The target is a restriction endonuclease type IV Mrr domain-containing protein from Bacillota, possibly a single domain of it.

Target sequence: MGTGFFEAGNFYPDYIMWIAEGDKQYITFIDPKGIRMLEKNINNPKINFYKTIKDLEARLQPTCAEKQIVLNSFIISGTPAADACVSYNVKKQEFESRNVLFLEDEDCVEKMMSKLL

Starting nanobody (numbered sequentially, not by an antibody scheme): QVQLQESGGGLVQAGGSLRLSCAASGTFDVILLMGWYRQAPGKEREFVAAIYITGSTNYADSVKGRFTISRDNAKNTVYLQMNSLKPEDTAVYYCAVHELRLGELRLDDYWGQGTQVTVSS

Backbone model:
């Protein structure tokens, strides 16, 4: 399994991780922004991107190509989970089910990798 | 916005080679992939090759082993080296760029004007 990581383009710093496995190419966007600025709304479009990115994924599959493209998006919060849960009035699982993970967790990277499948 | 400038097409005998170039300019967020499509008369546009932001490549079965896609990041230019050309490779070749606009959560597609490749038998 091959992996890579870099900052892209002339926009604000974001991270892109890629994994080549079999006939699939996994391209994962990792956004380390704080979730406090998302209006304390678990349904904010930036939080929902983990789901809406799959529509973009469907558009990217080249017909008659040897490899398929898998897109994923994660937010890695520097805000502690306890604070985030209070602010949003939701449980930690609500964040994690939406690919919002917490940097404070020792298994943060393991959680991310397991969700990529 | 992204603007694309293609070059390198022409007339070549079967078995010959051509190298297409496509330079991208303008402002952009994430260029997720750059690639080539082609359209022969009376046929639908079909995928040829792509190179992704990661450096990985993807090829249509009909060109695998004969065509090579590559990228010069310093010039934002993608190349298609076409070897062992066949008459069935005759088509208008289009450069494509797929940009992910992170602020808008949107995939924007940009297409070149096309460059004619004609392979005589």
């Amino acid at each position: 399994m091959g992996t890579g990581f870099f900052e892209a383009g002339n926009f604000y710093p974001d991270y892109i991780m890629w994994i080549a496995e079999g006939d699939k190419q996994y391209i994962t966007f990792i956004d380390p922004k704080g979730i406090r600025m998302l209006e304390k709304n678990i349904n904010n479009p930036k939080i929902n991107f983990y789901k809406t990115i799959k529509d973009l994924e469907a558009r990217l599959q080249p017909t008659c190509a040897e490899k398929q493209i898998v897109l994923n998006s994660f937010i890695i919060s520097g805000t502690p989970a306890a604070d985030a849960c209070v602010s949003y009035n939701v449980k930690k699982q609500e964040f994690e089910s939406r690919n919002v993970l917490f940097l404070e967790d020792e298994d943060c990277v393991e959680k991310m990798m397991s969700k990529l499948l | 916005q992204v603007q694309l400038q293609e070059s390198g097409g022409g007339l070549v005998q079967a078995g010959g080679s051509l190298r297409l170039s496509c330079a991208a300019s303008g402002t952009f967020d994430v260029i997720l992939l750059m690639g080539w499509y082609r359209q022969a008369p009376g046929k639908e546009r079909e995928f040829v090759a792509a190179i992704y932001i990661t450096g990985s490549t993807n090829y249509a079965d009909s060109v695998k082993g004969r065509f090579t896609i590559s990228r010069d990041n310093a010039k934002n230019t993608v190349y298609l080296q076409m070897n062992s050309l066949k008459p069935e490779d005759t088509a208008v070749y289009y450069c494509a760029v797929h940009e992910l606009r992170l602020g808008e959560l949107r995939l924007d597609d940009y297409w070149g004007q096309g460059t004619q490749v004609t392979v005589s038998s």

All structures and outcomes here were computed from predictions of the interface, and none was measured in a laboratory.

The first step, Leu33→Ile + Thr54→Tyr in the nanobody, made the modelled interaction weaker. Leu33 in CDR1 had only grazed the target's Leu60, while Thr54 in CDR2 had rested against Trp18 on a target strand. The variant could not be placed with confidence. Tyrosine may have been too large for the space beside Trp18, but either mutation could have been responsible.

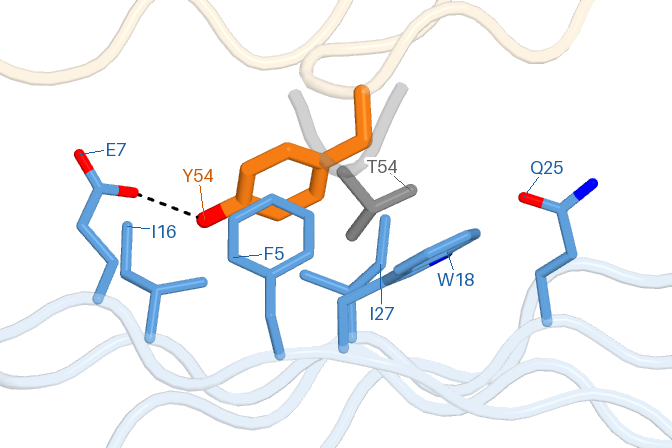
Thr54→Tyr near the target's Ile16, Trp18, Gln25 and Ile27, with the old side chain gray, the new one orange and target residues blue. Throughout, dashed lines are the polar contacts of just the one model drawn; the description keeps to bonds found in a majority of the models.

With Ile53→Trp + Leu107→Val, the nanobody was predicted to bind much worse. Ile53 in CDR2 had packed against the target's Phe6. Leu107 in CDR3 had lain on the target's helical Arg59 and Leu60, with its backbone hydrogen-bonded to Arg59. One hydrophobic side chain grew while the other shrank, and with no reliable pose their effects could not be separated.

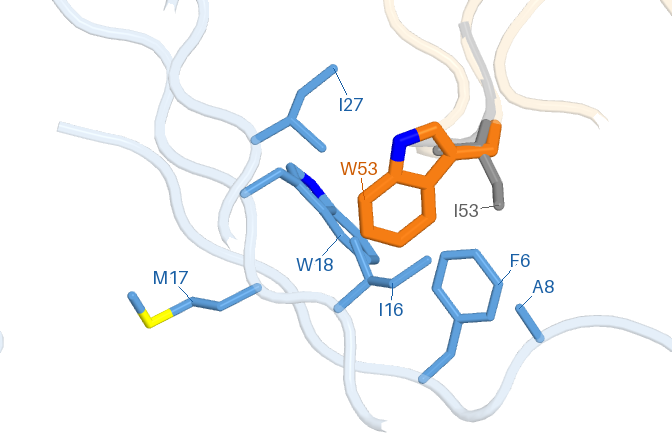
Ile53→Trp, laid onto the parent's pose, near the target's Phe6, Trp18 and Ile27.

Leu32→Phe + Ser56→Asn weakened the modelled interaction sharply. In the parent, Leu32 of CDR1 sat among the target's Ile27, Leu60 and Leu71, and Ser56 of CDR2 formed a hydrogen bond with its Gln25. No convincing complex emerged. A rigid ring might have crowded the aliphatic patch, or the longer asparagine might have misplaced the hydrogen bond.

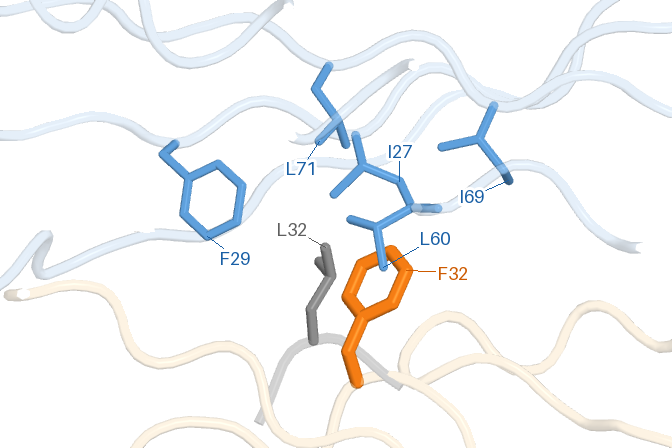
Leu32→Phe beside the target's Ile27, Leu60 and Leu71.

Next came Phe28→Asp + Thr57→Tyr, and predicted binding was far worse. Phe28 in CDR1 had merely brushed the target's Asn10, and Thr57 in CDR2 had been just as marginal to its Gln25 and Lys67. Such light contacts did not explain why the binding mode became uncertain, though either residue may have helped to shape its own loop.

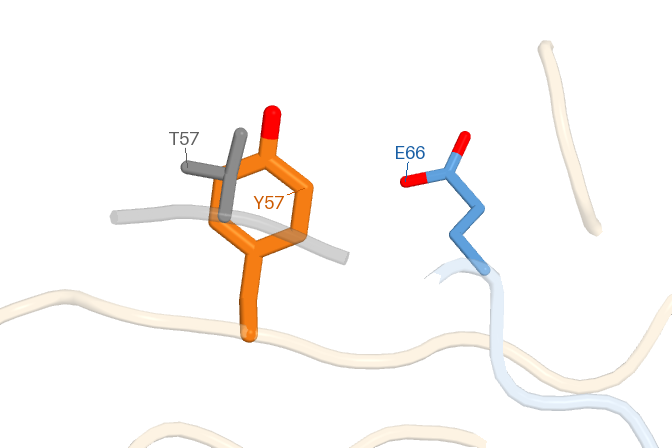
Thr57→Tyr shown with the target's Glu66.

The single mutation Leu105→Val was predicted to bind worse. This CDR3 leucine had packed against Pro45 and Phe49 in a helical part of the target, and the variant had no dependable pose. Valine is also hydrophobic, but it is shorter and branches nearer the backbone, so the position probably needed leucine's reach.

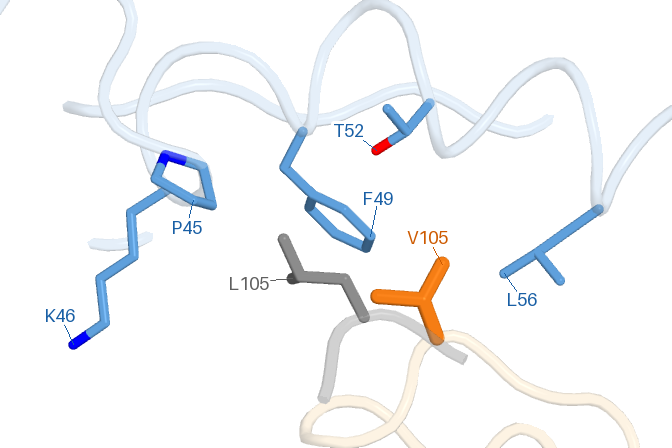
Leu105→Val facing the target's Pro45, Lys46 and Phe49.

Tyr52→Val in CDR2 also gave a weaker modelled interaction. The tyrosine had covered the target's strand residues Gln25 and Ile69, whereas the valine variant could not be docked with any certainty. The small side chain may have left too much of that surface uncovered.

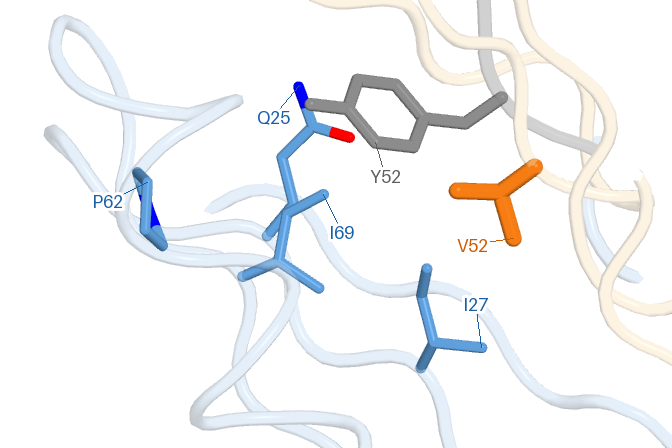
Tyr52→Val near the target's Gln25, Ile27 and Ile69.

With Asn58→Asp + Glu99→Asp, the modelled interaction got stronger. Asn58 in CDR2 had hydrogen-bonded to the backbone of the target's loop residues Glu66 and Lys67 and packed against Lys67. Aspartate kept those bonds and lay against Ala65 and Glu66 as well. A carboxylate accepts hydrogen bonds well from backbone amides, which may have outweighed the nearby like charge of Glu66.

Elsewhere, the nanobody's Val30 gained contact with the target's Phe29, and its Ile53 with Ile27. Position 99 in CDR3 had no lasting target contact before or after, but an indirect contribution could not be excluded. Both mutations were carried into the new parent.

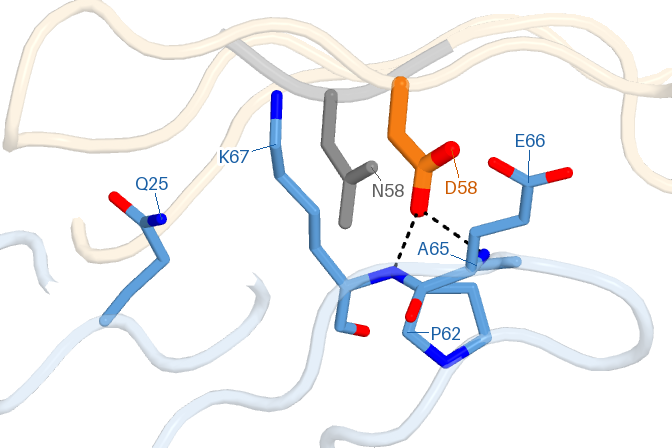
Asn58→Asp beside the target's Ala65, Glu66 and Lys67.

His98→Phe in CDR3 was predicted to bind better and was kept in the parent. Both rings packed on the target's Leu60, so the partner had not changed. The likely gain was in the chemistry of the contact: phenylalanine offered a wholly nonpolar face to the leucine, without ring nitrogens that need water or a hydrogen-bond partner.

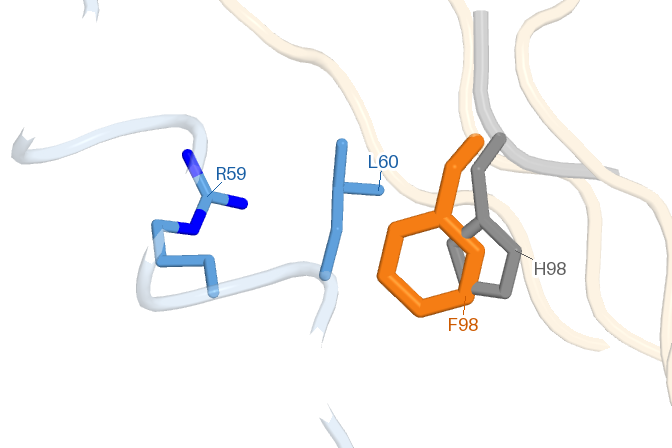
His98→Phe next to the target's Arg59 and Leu60.

A large loss of predicted binding followed Leu107→Pro. In the current parent, this nanobody leucine lay across the target's Leu56, Arg59 and Leu60 and retained its backbone hydrogen bond to Arg59. The proline variant had no trustworthy pose. Proline has little reach, restricts the backbone and lacks an amide hydrogen, so it could have disturbed both packing and bonding.

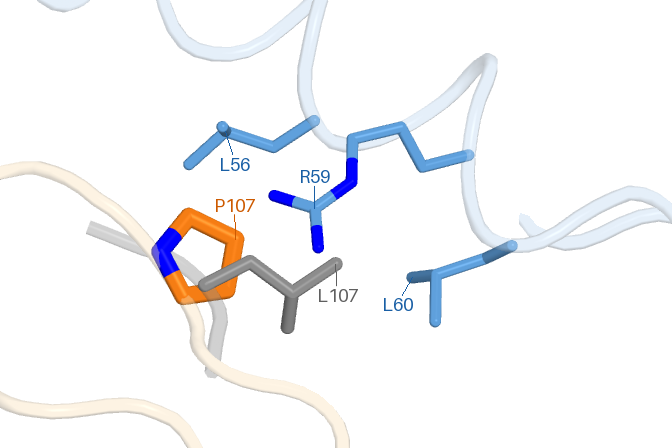
Leu107→Pro, laid onto the parent's pose, by the target's Leu56, Arg59 and Leu60.

Leu107→Ala likewise left the modelled interaction much weaker. Again the complex was poorly defined, although alanine preserves an ordinary backbone able to bond to the target's Arg59. This pointed to the leucine side chain itself, and its coverage of the target helix, as the important feature. The earlier loss with valine was consistent with that reading.

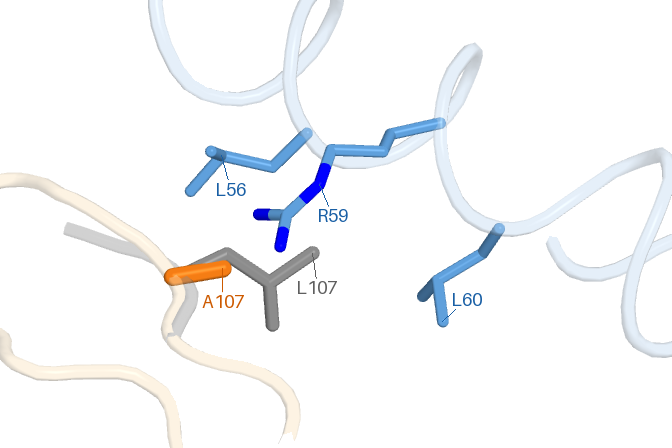
Leu107→Ala opposite the target's Leu56, Arg59 and Leu60.

The CDR3 pair Phe98→Tyr + Asp109→Glu was predicted to bind worse. Tyr98 stayed on the target's Leu60 and also reached Thr63, but the salt bridge from Asp109 to the target's Arg59 dwindled to a glancing contact with glutamate. The nanobody's framework Phe47 also lost contact with the target's Cys64. The added hydroxyl may have nudged the interface out of register, though this step alone could not assign the loss to either mutation.

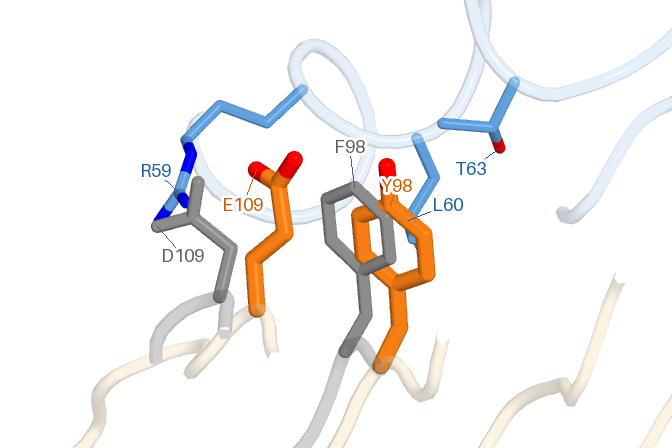
Phe98→Tyr + Asp109→Glu with the target's Arg59, Leu60 and Thr63.

Predicted binding fell steeply with Leu100→Gln. This CDR3 leucine had packed against Phe29 on a target strand, and without it no clear binding mode was found. Glutamine is of broadly similar size, so the probable fault was polarity: burying an amide against a phenyl ring costs hydration and returns little.

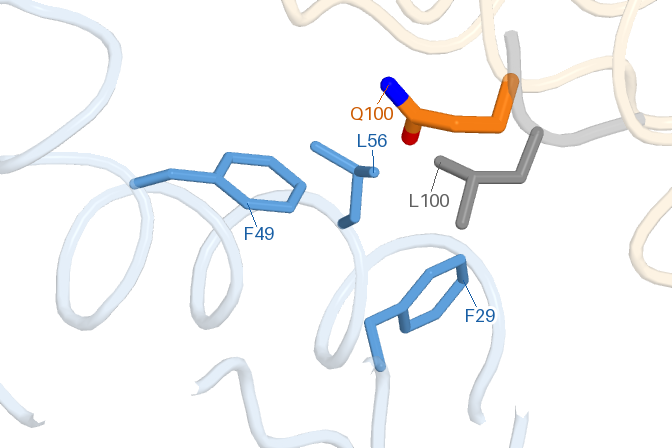
Leu100→Gln near the target's Phe29, Phe49 and Leu56.

Phe28→Ile + Leu33→Thr, both in CDR1, made the modelled interaction far weaker. Phe28 had no persistent target contact in this parent, and Leu33 only skimmed the target's Leu60 and Ile69. The variant's placement was unreliable, which these sparse contacts did not account for. One or both residues may have supported the nanobody's own loop structure.

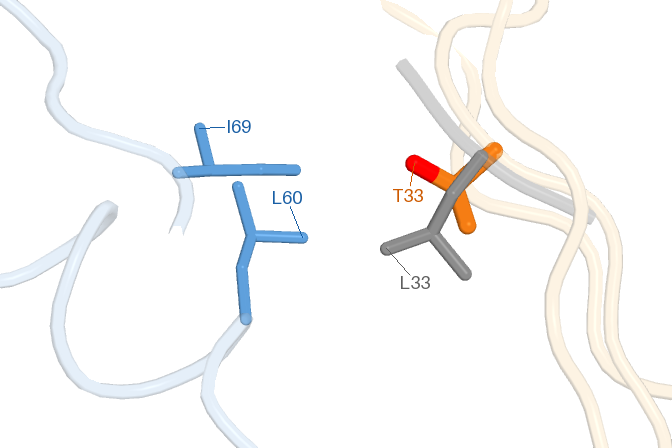
Leu33→Thr, laid onto the parent's pose, near the target's Leu60 and Ile69.

Leu33→Phe on its own was predicted to bind much worse. The ring packed against the target's Leu60 and Ile69, which leucine had hardly reached, but the nanobody shifted on the target and its Phe47 lost contact with Cys64. The extra bulk seems to have acted as a wedge, gaining local contact at the expense of the overall fit.

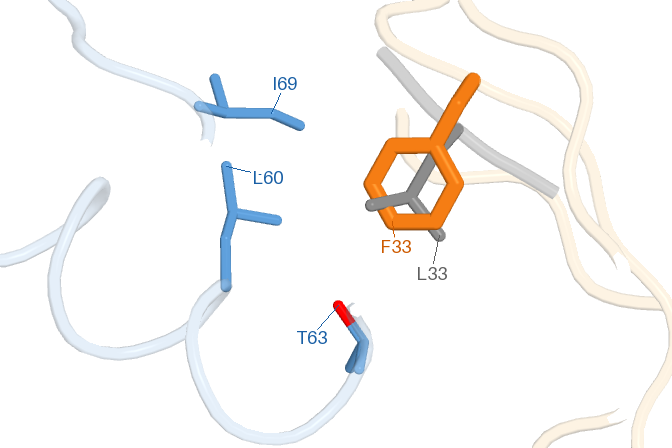
Leu33→Phe among the target's Leu60, Thr63 and Ile69.

Under Tyr52→Arg the modelled interaction got weaker. Arginine kept the contact with the target's Ile69, packed on Lys67 and hydrogen-bonded to its backbone, but gave up Gln25. The nanobody's Ser56 now packed against Gln25, while Phe47 again came away from Cys64. The new hydrogen bond apparently did not repay the cost of putting a flexible, positive side chain beside a lysine and an isoleucine.

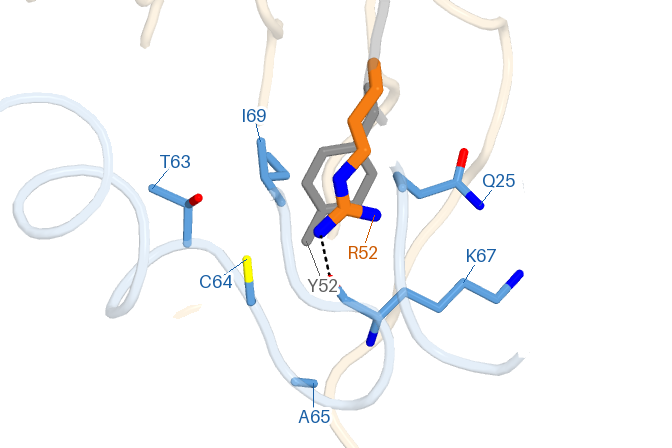
Tyr52→Arg near the target's Gln25, Lys67 and Ile69.

The nanobody carrying Tyr52→Ile + Asp109→Glu was predicted to bind better, and it became the parent. Ile52 retained the target's Gln25 and Ile69 and added Lys67, while the neighbouring nanobody residue Thr54 gained contact with Ile27. Isoleucine may have supplied the reach that valine lacked without the charge of arginine. Glu109 this time maintained the salt bridge to the target's Arg59, so its earlier retreat had depended on context. Neither mutation was tested alone, and the gain belonged to the pair.

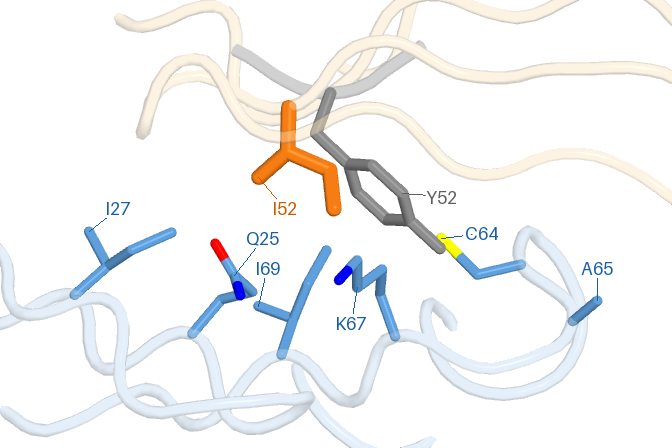
Tyr52→Ile with the target's Gln25, Ile27, Lys67 and Ile69.

Leu32→Ile left predicted binding essentially unchanged, and the parent was retained. The nanobody's leucine had packed on the target's Ile27 and Leu71. Isoleucine kept Ile27 and exchanged Leu71 for Ile69, while Thr54 lost its own contact with Ile27. The patch appeared to accept either aliphatic shape.

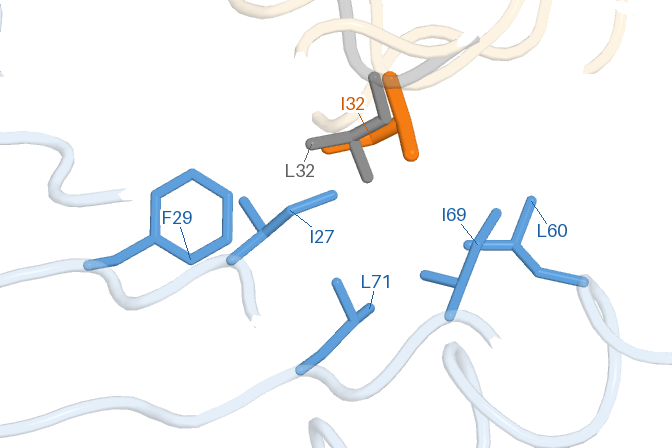
Leu32→Ile among the target's Ile27, Ile69 and Leu71.

The best design overall combined Tyr52→Ile + Asn58→Asp + His98→Phe + Glu99→Asp + Asp109→Glu. It had a confidently modelled interface and was predicted to bind far better than the starting nanobody.

Final sequence: QVQLQESGGGLVQAGGSLRLSCAASGTFDVILLMGWYRQAPGKEREFVAAIIITGSTDYADSVKGRFTISRDNAKNTVYLQMNSLKPEDTAVYYCAVFDLRLGELRLDEYWGQGTQVTVSS

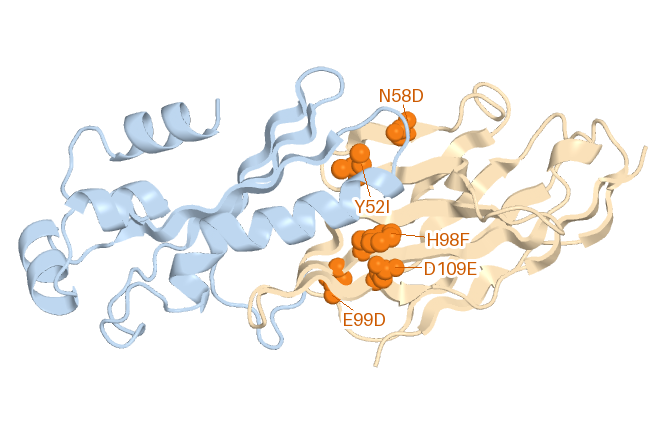
The whole final complex, with the target pale blue, the nanobody pale orange and the side chains that differ from the start as orange spheres.

For this target, the predictions favored a closely fitted hydrophobic surface, much of it from CDR3. Full-length leucines were preferred at nanobody position 100 against the target's Phe29, at 105 against Pro45 and Phe49, and at 107 against Leu56, Arg59 and Leu60. Phenylalanine suited position 98 over the target's Leu60. In the other loops, leucine or isoleucine served at 32 beside the target's Ile27, and the best design placed isoleucines at 52, against Gln25, Lys67 and Ile69, and at 53, against Phe6, Trp18 and Ile27.

Polar contacts completed the favored interface. The nanobody's Asp58 bonded to the backbone of the target's Ala65–Lys67 loop, and Thr54 and Ser56 to Gln25. An acidic residue at 109 paired with the target's Arg59, and framework Lys64 with its Glu66.

The predictions argued against shortening the leucines at 105 and 107, making 100 polar, and placing valine or arginine at 52 or phenylalanine at 33. They also suggested caution with Phe28 and with added bulk in CDR2, although that evidence came only from paired mutations. Extra contacts were no guarantee of better predicted binding when the rest of the interface slipped.